Client: The target is a DUF4251 domain-containing protein from Paracoccaceae.

Target sequence: MNFKKLSLISALALGLAGCNAETQQAMKDGLRSGTALERIAASGSFVVKSEQHLVERSKAQVMSALEDFSSRCLSVSVKYGRFPGDAATQIDYVPIFTNEDGTTRHVLFRKFGGHSTFVLGKGGKGFNAAVSTRIEPVNASSTKLTIAATVGLSSYVKTLVAATRGESIVCPKLP

Starting minibinder sequence: QDPNVSIEEGALRVKNGDELMTLFFYPMEDATVILEIEYQSGKRVIEPIVIKEDFIRVLRKQGIKEEVIEAIVRLFEELKQ

Predicted starting complex, target first:
Amino acid sequence: MNFKKLSLISALALGLAGCNAETQQAMKDGLRSGTALERIAASGSFVVKSEQHLVERSKAQVMSALEDFSSRCLSVSVKYGRFPGDAATQIDYVPIFTNEDGTTRHVLFRKFGGHSTFVLGKGGKGFNAAVSTRIEPVNASSTKLTIAATVGLSSYVKTLVAATRGESIVCPKLP
Amino acid sequence: QDPNVSIEEGALRVKNGDELMTLFFYPMEDATVILEIEYQSGKRVIEPIVIKEDFIRVLRKQGIKEEVIEAIVRLFEELKQ
Repeated sequence: MNFKKLSLISALALGLAGCNAETQQAMKDGLRSGTALERIAASGSFVVKSEQHLVERSKAQVMSALEDFSSRCLSVSVKYGRFPGDAATQIDYVPIFTNEDGTTRHVLFRKFGGHSTFVLGKGGKGFNAAVSTRIEPVNASSTKLTIAATVGLSSYVKTLVAATRGESIVCPKLP
Repeated sequence: QDPNVSIEEGALRVKNGDELMTLFFYPMEDATVILEIEYQSGKRVIEPIVIKEDFIRVLRKQGIKEEVIEAIVRLFEELKQ
């Protein structure tokens, strides 16, 4: 009752990202997580990879596309059965733009509920940054994306890049 | 080449003999990565990993067969490209 109601409220609030106090706290915690993803990828990590893409659109166009992609596809709660017959684990996705010290990032966070509280190590309320995309203008008509992503999220990354190029996309299935 | 290892719905699924498990990776604020191994039985193993050798050590500790470990490593190396 209480947990399902809280999860449903969190899922409904994801469409209003940036206004919810829980989401704002996740943004603060996630700033360090997003930067950590880049450091992990830069160290030659086995499980976080980095890739770069040049997009022949302005930063403003890229930002607008990512905002649309986020609202259409990424403000979702997923019930995920890890094996046939398992009780579902709920994962709430939270897409957030950050602009820290002149650096703009789009960060996809995951919030785990239920059986995943142990993994977060913070009493089950923490968010984990799954993908960080740094967005840098190269010039007035082109933008560089630097993407650090946890293994297993390649479909998301491919779709994100396609969206920034203005291509027609189908929402990626989030794990 | 190995039917026992796949990426499905953003998770690494592993079959070790008749034993099924799912691996998740959680990058943390302190730049470590938490590996969660969930077995079909409901058993969970949670280990911090930093480098590839940590990952392999955890897999061996869980009794995963060497050929399956090799397949997992090969898949990850292919995914980095």

Consultant: Every structure and outcome here is a computed prediction, not a measurement.

Client: Does binding get worse or better with the F55L mutant?

Consultant: Worse, most likely. Phe55, in the binder's first helix, rests against target Phe46. With leucine there is no reliable model of the complex, so I can only infer that the contact between the two rings matters. Phe55 stays.

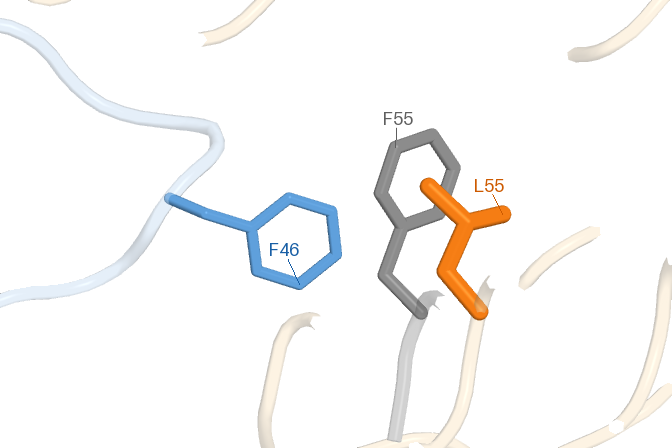
F55L beside target Phe46, with the old side chain gray, the new one orange and the target blue. Throughout, dashed lines are the polar contacts of just the one model drawn; the text goes by what most predictions agree on, which may be fewer bonds.

Client: Is the E29Q mutant a stronger binder than the parent sequence, or a weaker one?

Consultant: Neither; it is predicted to bind equivalently. Glu29, in a binder loop, forms a salt bridge with target Arg32 but lies near the negative Asp29 of the target. Glutamine hydrogen-bonds to Arg32 and the Asp29 backbone instead. Losing both an attraction and a repulsion may even out, and the edit is not kept.

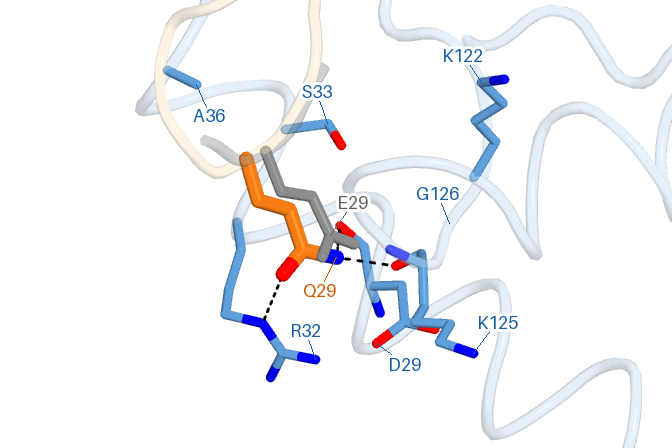
E29Q with target Asp29, Arg32 and Ser33.

Client: Do V33L, E38Q and F76Y together undermine what the parent sequence does well?

Consultant: Yes, they are expected to, and all three are dropped. In the parent sequence, Val33 touches target Ile40 and Val47, Glu38 pairs with target Arg82, and Phe76 meets target Phe46, Val47 and Val151. The mutant has no convincing bound arrangement, so crowding, a lost charge and an added hydroxyl all remain possible causes.

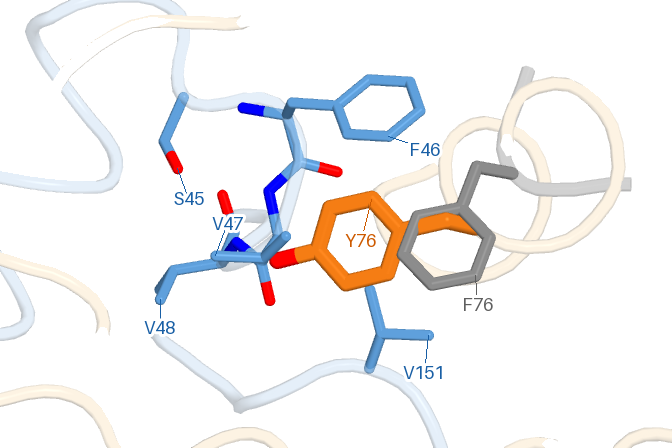
F76Y laid onto the parent sequence's pose, near target Phe46, Val47 and Val151.

Client: How would Y26H, I46V and F76Y change engagement with the target?

Consultant: They leave predicted engagement about unchanged. On the binder's third strand, His26 trades tyrosine's contacts with target Phe112, Val119 and Asn128 for Thr117 and Leu120. Binder Val46 still reaches target Val119, and Tyr76 retains phenylalanine's partners. New contacts may offset the loss of backbone hydrogen bonds from binder Phe25 and Pro27. The parent sequence stands.

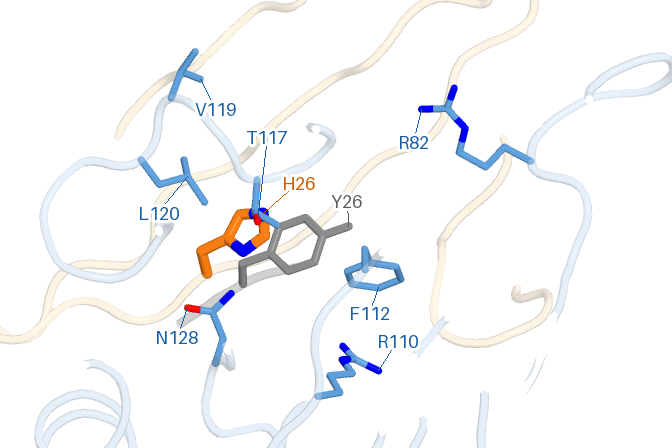
Y26H among target Phe112, Thr117, Val119, Leu120 and Asn128.

Client: Would swapping to the mutant with L20D and E38Q improve our hit?

Consultant: No, it is modelled as a lateral change, so we don't swap. Binder Leu20 only grazes target Phe83, and aspartate finds no lasting partner. Gln38 gives up the salt bridge to target Arg82, which suggests that this pairing is dispensable here.

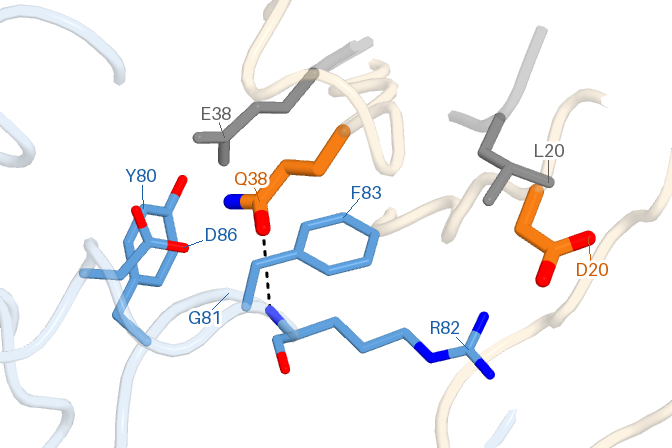
E38Q and L20D near target Arg82, Phe83 and Asp86.

Client: How would you characterise the impact of R13M and K52R on the bound state?

Consultant: The predicted bound state is about as stable as before. On the binder's second strand, Met13 replaces a hydrogen bond to the target's Arg82 backbone with nonpolar packing against its Phe83. In the first helix, Arg52 makes less contact with target Phe46 than lysine does. Gains and losses may balance, and neither edit is retained.

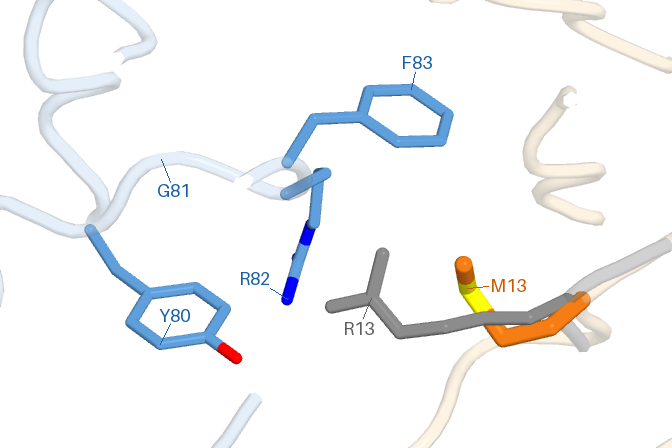
R13M beside target Arg82 and Phe83.

Client: Does binding get worse or better with V33W?

Consultant: Worse, most likely. Val33, on the binder's fourth strand, fits against target Ile40 and Val47. The mutant cannot be placed with confidence, but tryptophan is plausibly too bulky for that spot. The earlier setback involving V33L fits that reading, and valine stays.

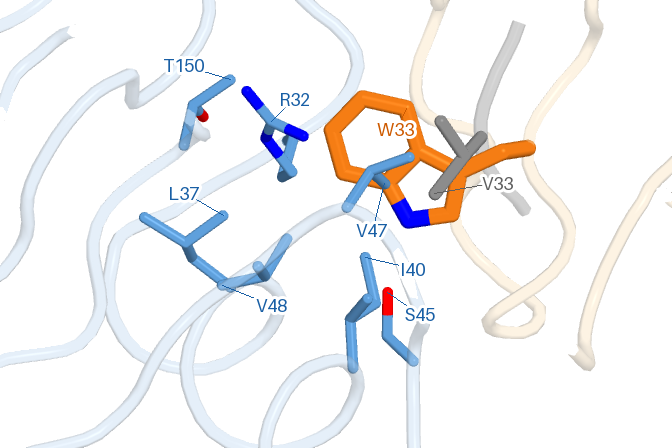
V33W with target Leu37, Ile40 and Val47.

Client: Which better describes the Y39F mutant, stronger or weaker?

Consultant: Neither; its computed binding is equivalent. Either ring at this fourth-strand position merely brushes target Phe83, so the hydroxyl seems to contribute little. We keep Tyr39.

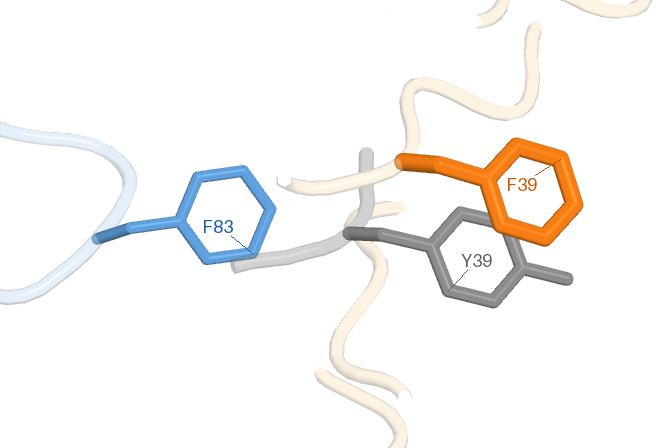
Y39F near target Phe83.

Client: Do E9G and T22R undermine what the parent sequence does well?

Consultant: No, they are predicted to build on it, and both are carried forward. Gly9, in a binder loop, gives up a salt bridge to target Lys173. Arg22, on the third strand, lies against target Arg82 and Phe83, which threonine hardly reaches. Binder Glu8 also gains contact with target Tyr80, and binder Leu20 with target Pro84, though some backbone hydrogen bonds go. Arginine's long side chain may pack well enough to outweigh the neighbouring positive charge, or glycine may let the loop settle; the effects can't be separated.

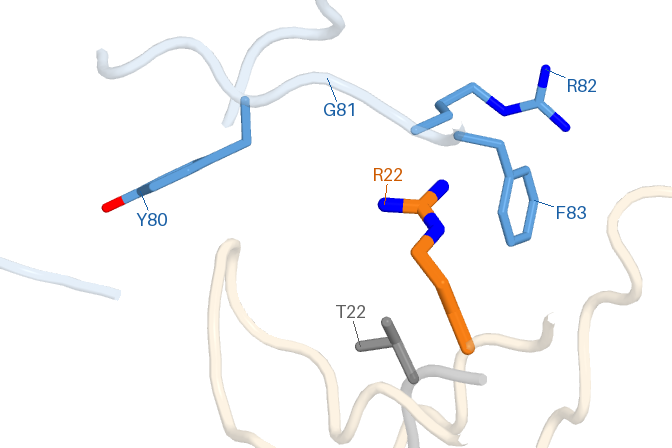
T22R beside target Arg82 and Phe83.

Client: How would M21D change engagement?

Consultant: It greatly weakens predicted engagement, leaving no credible complex, and is rejected. Binder Met21 only skims target Phe83, so its contacts don't explain the loss. Aspartate is charged and poorly suited to strands, so it may disturb the binder's own sheet.

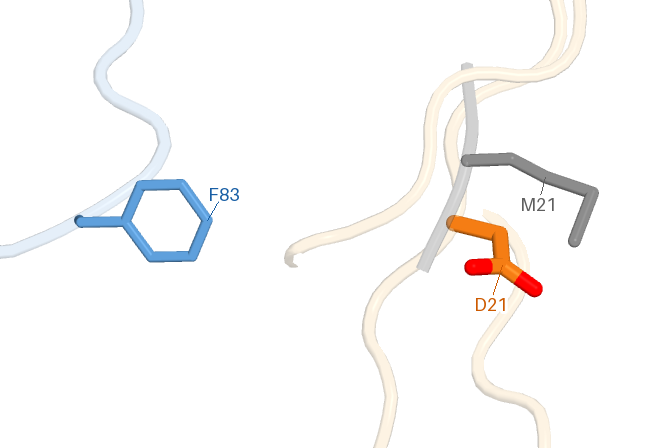
M21D near target Phe83.

Client: Would adopting E8I, G9I and V73Y improve our hit?

Consultant: No, the prediction is a large setback, and the parent sequence stands. Binder Glu8 leans on target Tyr80, Gly9 sits lightly by target Tyr80 and Pro175, and Val73 just reaches target Phe46. A branched residue might strain the glycine loop, but with no dependable pose I can't single out an edit.

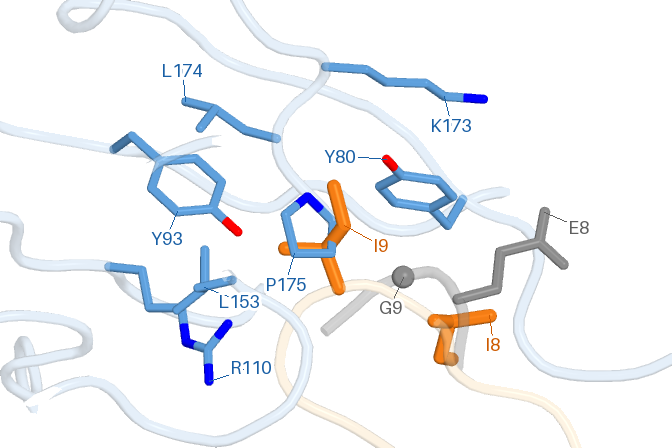
G9I and E8I laid onto the parent sequence's pose, near target Tyr80, Lys173 and Pro175.

Client: What is the impact of I7F on the bound state?

Consultant: The modelled bound state is stabilised. Ile7, on the binder's first strand, scarcely meets target Gly152, whereas phenylalanine covers both that glycine and target Pro175. A flat ring suits exposed backbone and proline surfaces, and its longer reach probably explains the gain. Phe7 joins the parent sequence.

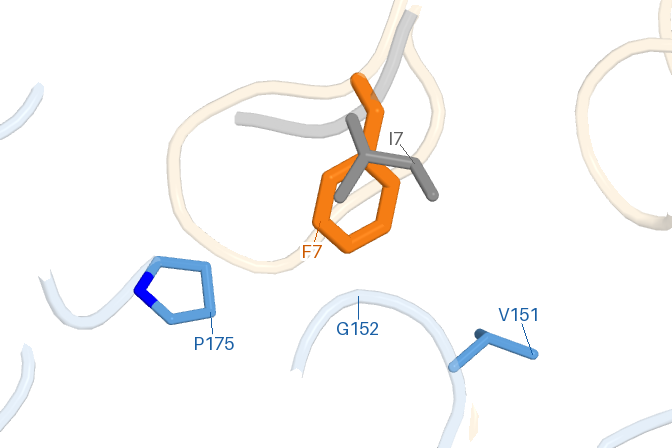
I7F with target Val151, Gly152 and Pro175.

Client: Does binding get worse or better with F76V?

Consultant: Better, most likely. In the binder's second helix, Phe76 touches target Phe46, Val47 and Val151, and valine keeps only Phe46. However, binder Val73 and Glu77 now also meet Phe46, and binder Phe25 reaches Val151. The smaller side chain may let its neighbours close in on the target. Val76 is carried forward.

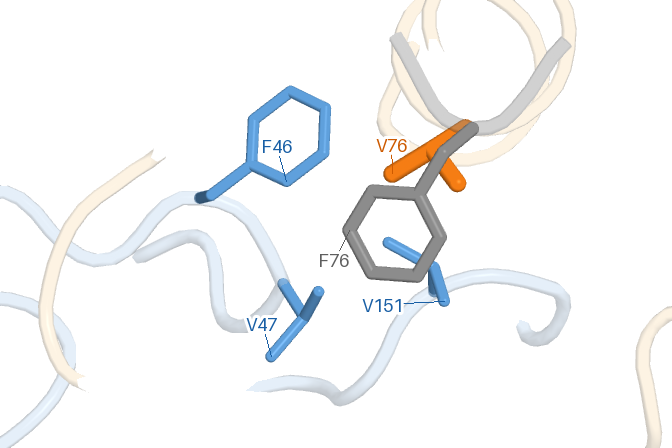
F76V with target Phe46, Val47 and Val151.

Client: Is the mutant with Y26L, E38L and V76I stronger or weaker?

Consultant: Neither; it is expected to bind equivalently. Binder Leu26 holds on to target Phe112 and adds Val119, while Ile76 still meets target Phe46. Binder Leu38 loses the salt bridge to target Arg82 but stays against Phe83. Nonpolar packing seems sufficient in this combination, but the edits are not adopted.

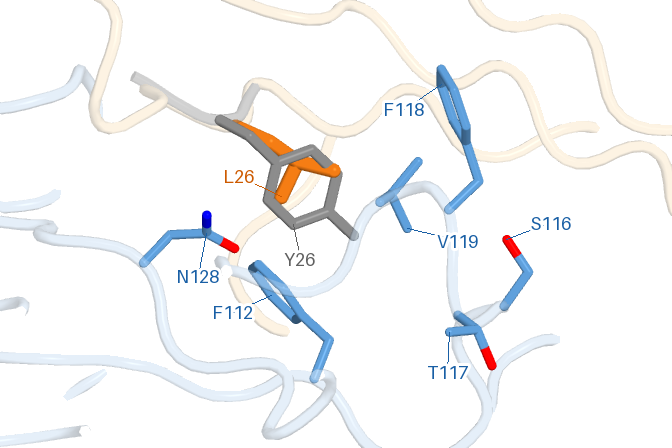
Y26L among target Phe112, Val119 and Asn128.

Client: Do F55W and L79F undermine the parent sequence?

Consultant: Yes, severely, according to the prediction, so both are discarded. Binder Trp55 still touches target Phe46. In the second helix, Leu79 lies against target Val151 and Gly152, sharing a backbone hydrogen bond with the latter; Phe79 leaves Gly152 and shifts toward target Lys49, Ala149 and Thr150. Either larger side chain could distort the fit, even while making contacts.

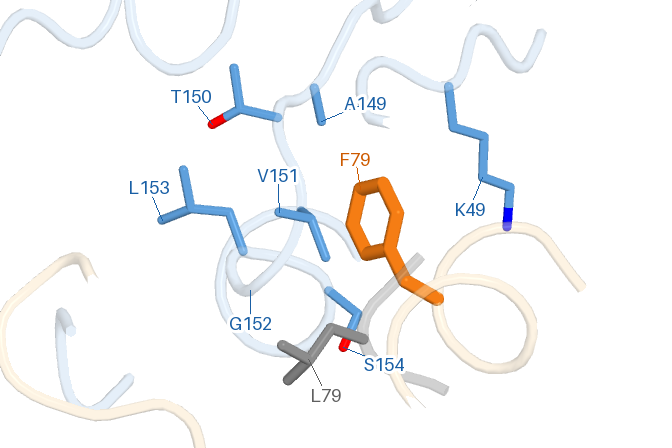
L79F with target Lys49, Ala149, Thr150, Val151 and Gly152.

Client: How would E8M, V73Y and K80I change engagement?

Consultant: Computed engagement stays about the same, and none is kept. Binder Met8 preserves the contact with target Tyr80, while Tyr73 loses target Phe46. Ile80 exchanges lysine's hydrogen bond to the target's Ser45 backbone for packing on its Val47 and Val48. Since V73Y is tolerated here, it looks a less likely cause of the earlier setback with E8I and G9I, although the parent sequence differs.

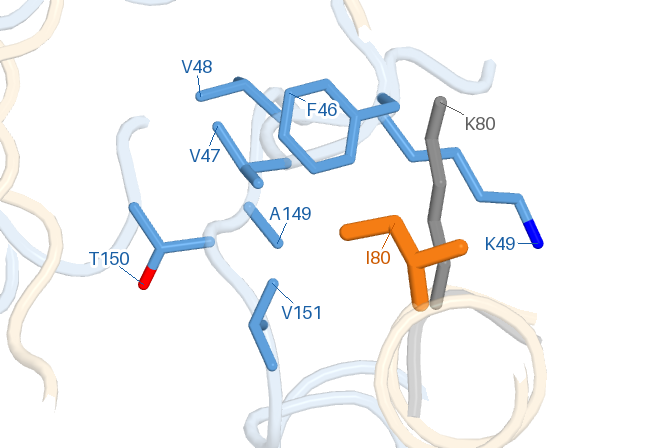
K80I with target Val47, Val48, Lys49 and Val151.

Client: Would swapping to the Y39K mutant improve our hit?

Consultant: No, it is predicted to be a sideways move. Lysine, like both aromatic residues at this binder position, makes only glancing contact with target Phe83. The site appears peripheral, and Tyr39 remains.

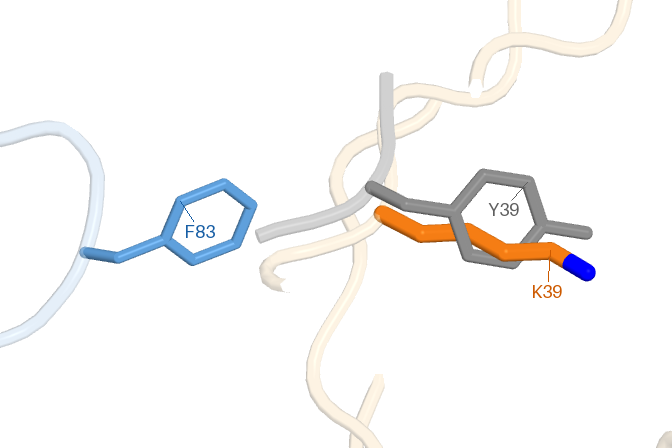
Y39K near target Phe83.

Client: How would you characterise the impact of Y26H, I34Q and K80R?

Consultant: The predicted bound state is stabilised, and all three are kept. Binder Arg80 hydrogen-bonds to the backbone of target Phe46 as well as Ser45, a task suited to arginine's multiple donors. Binder His26 retains target Phe112 and adds Leu120, while position 34 has no persistent target contact before or after. Binder Val50 gains a backbone hydrogen bond with Phe46 as Leu79 loses its bond to target Gly152. A better hold on the Phe46 loop is a plausible cause, but no edit earns the credit alone.

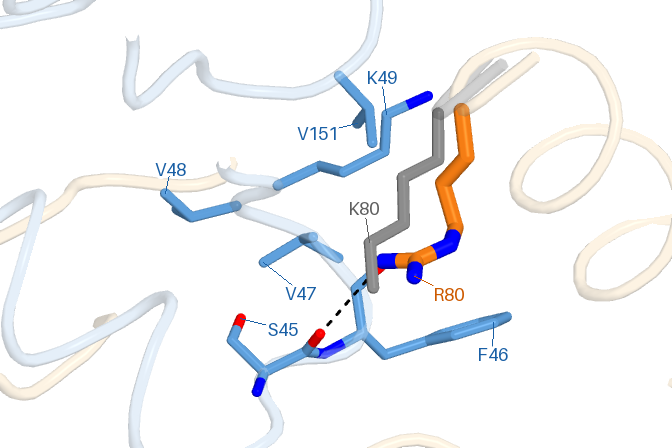
K80R with target Ser45, Phe46 and Lys49.

Client: Which design is best overall?

Consultant: That last mutant, which carries I7F, E9G, T22R, Y26H, I34Q, F76V and K80R. It is predicted to bind far better than the start, with a confidently modelled interface.

Final sequence: QDPNVSFEGGALRVKNGDELMRLFFHPMEDATVQLEIEYQSGKRVIEPIVIKEDFIRVLRKQGIKEEVIEAIVRLVEELRQ

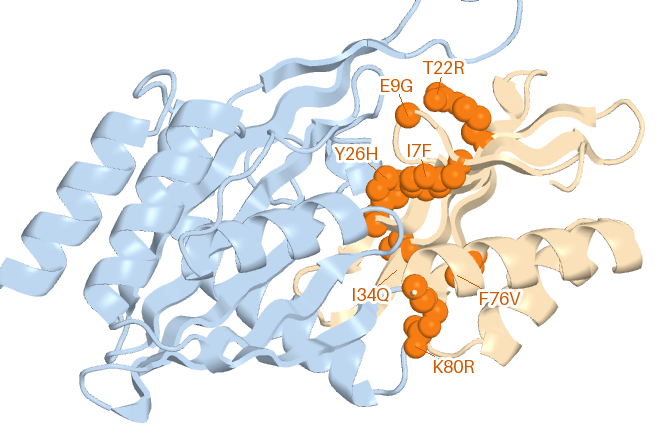
The whole final complex, with the target pale blue, the binder pale orange and side chains that differ from the start as orange spheres.

Client: What does this target want from a binder?

Consultant: The predictions favor surrounding target Phe46, with phenylalanine at binder position 55, a compact aliphatic residue at 76, and support from Lys52, Val73 and Glu77. The best design also hydrogen-bonds to that loop's backbone through Val50 and Arg80, and keeps the small Val33 against target Ile40 and Val47.

Elsewhere, they favor an aromatic ring at binder position 7, over target Gly152 and Pro175. Binder Gly9 and Arg22 are favored as a pair, with the arginine along target Arg82 and Phe83. Position 26, near target Phe112, accepts tyrosine, histidine or leucine in the combinations seen, and the salt bridges from binder Glu29 and Glu38 appear optional.

They argue against extra bulk at binder position 33, leucine at 55 and aspartate at 21, as well as F55W combined with L79F, and E8I combined with G9I and V73Y.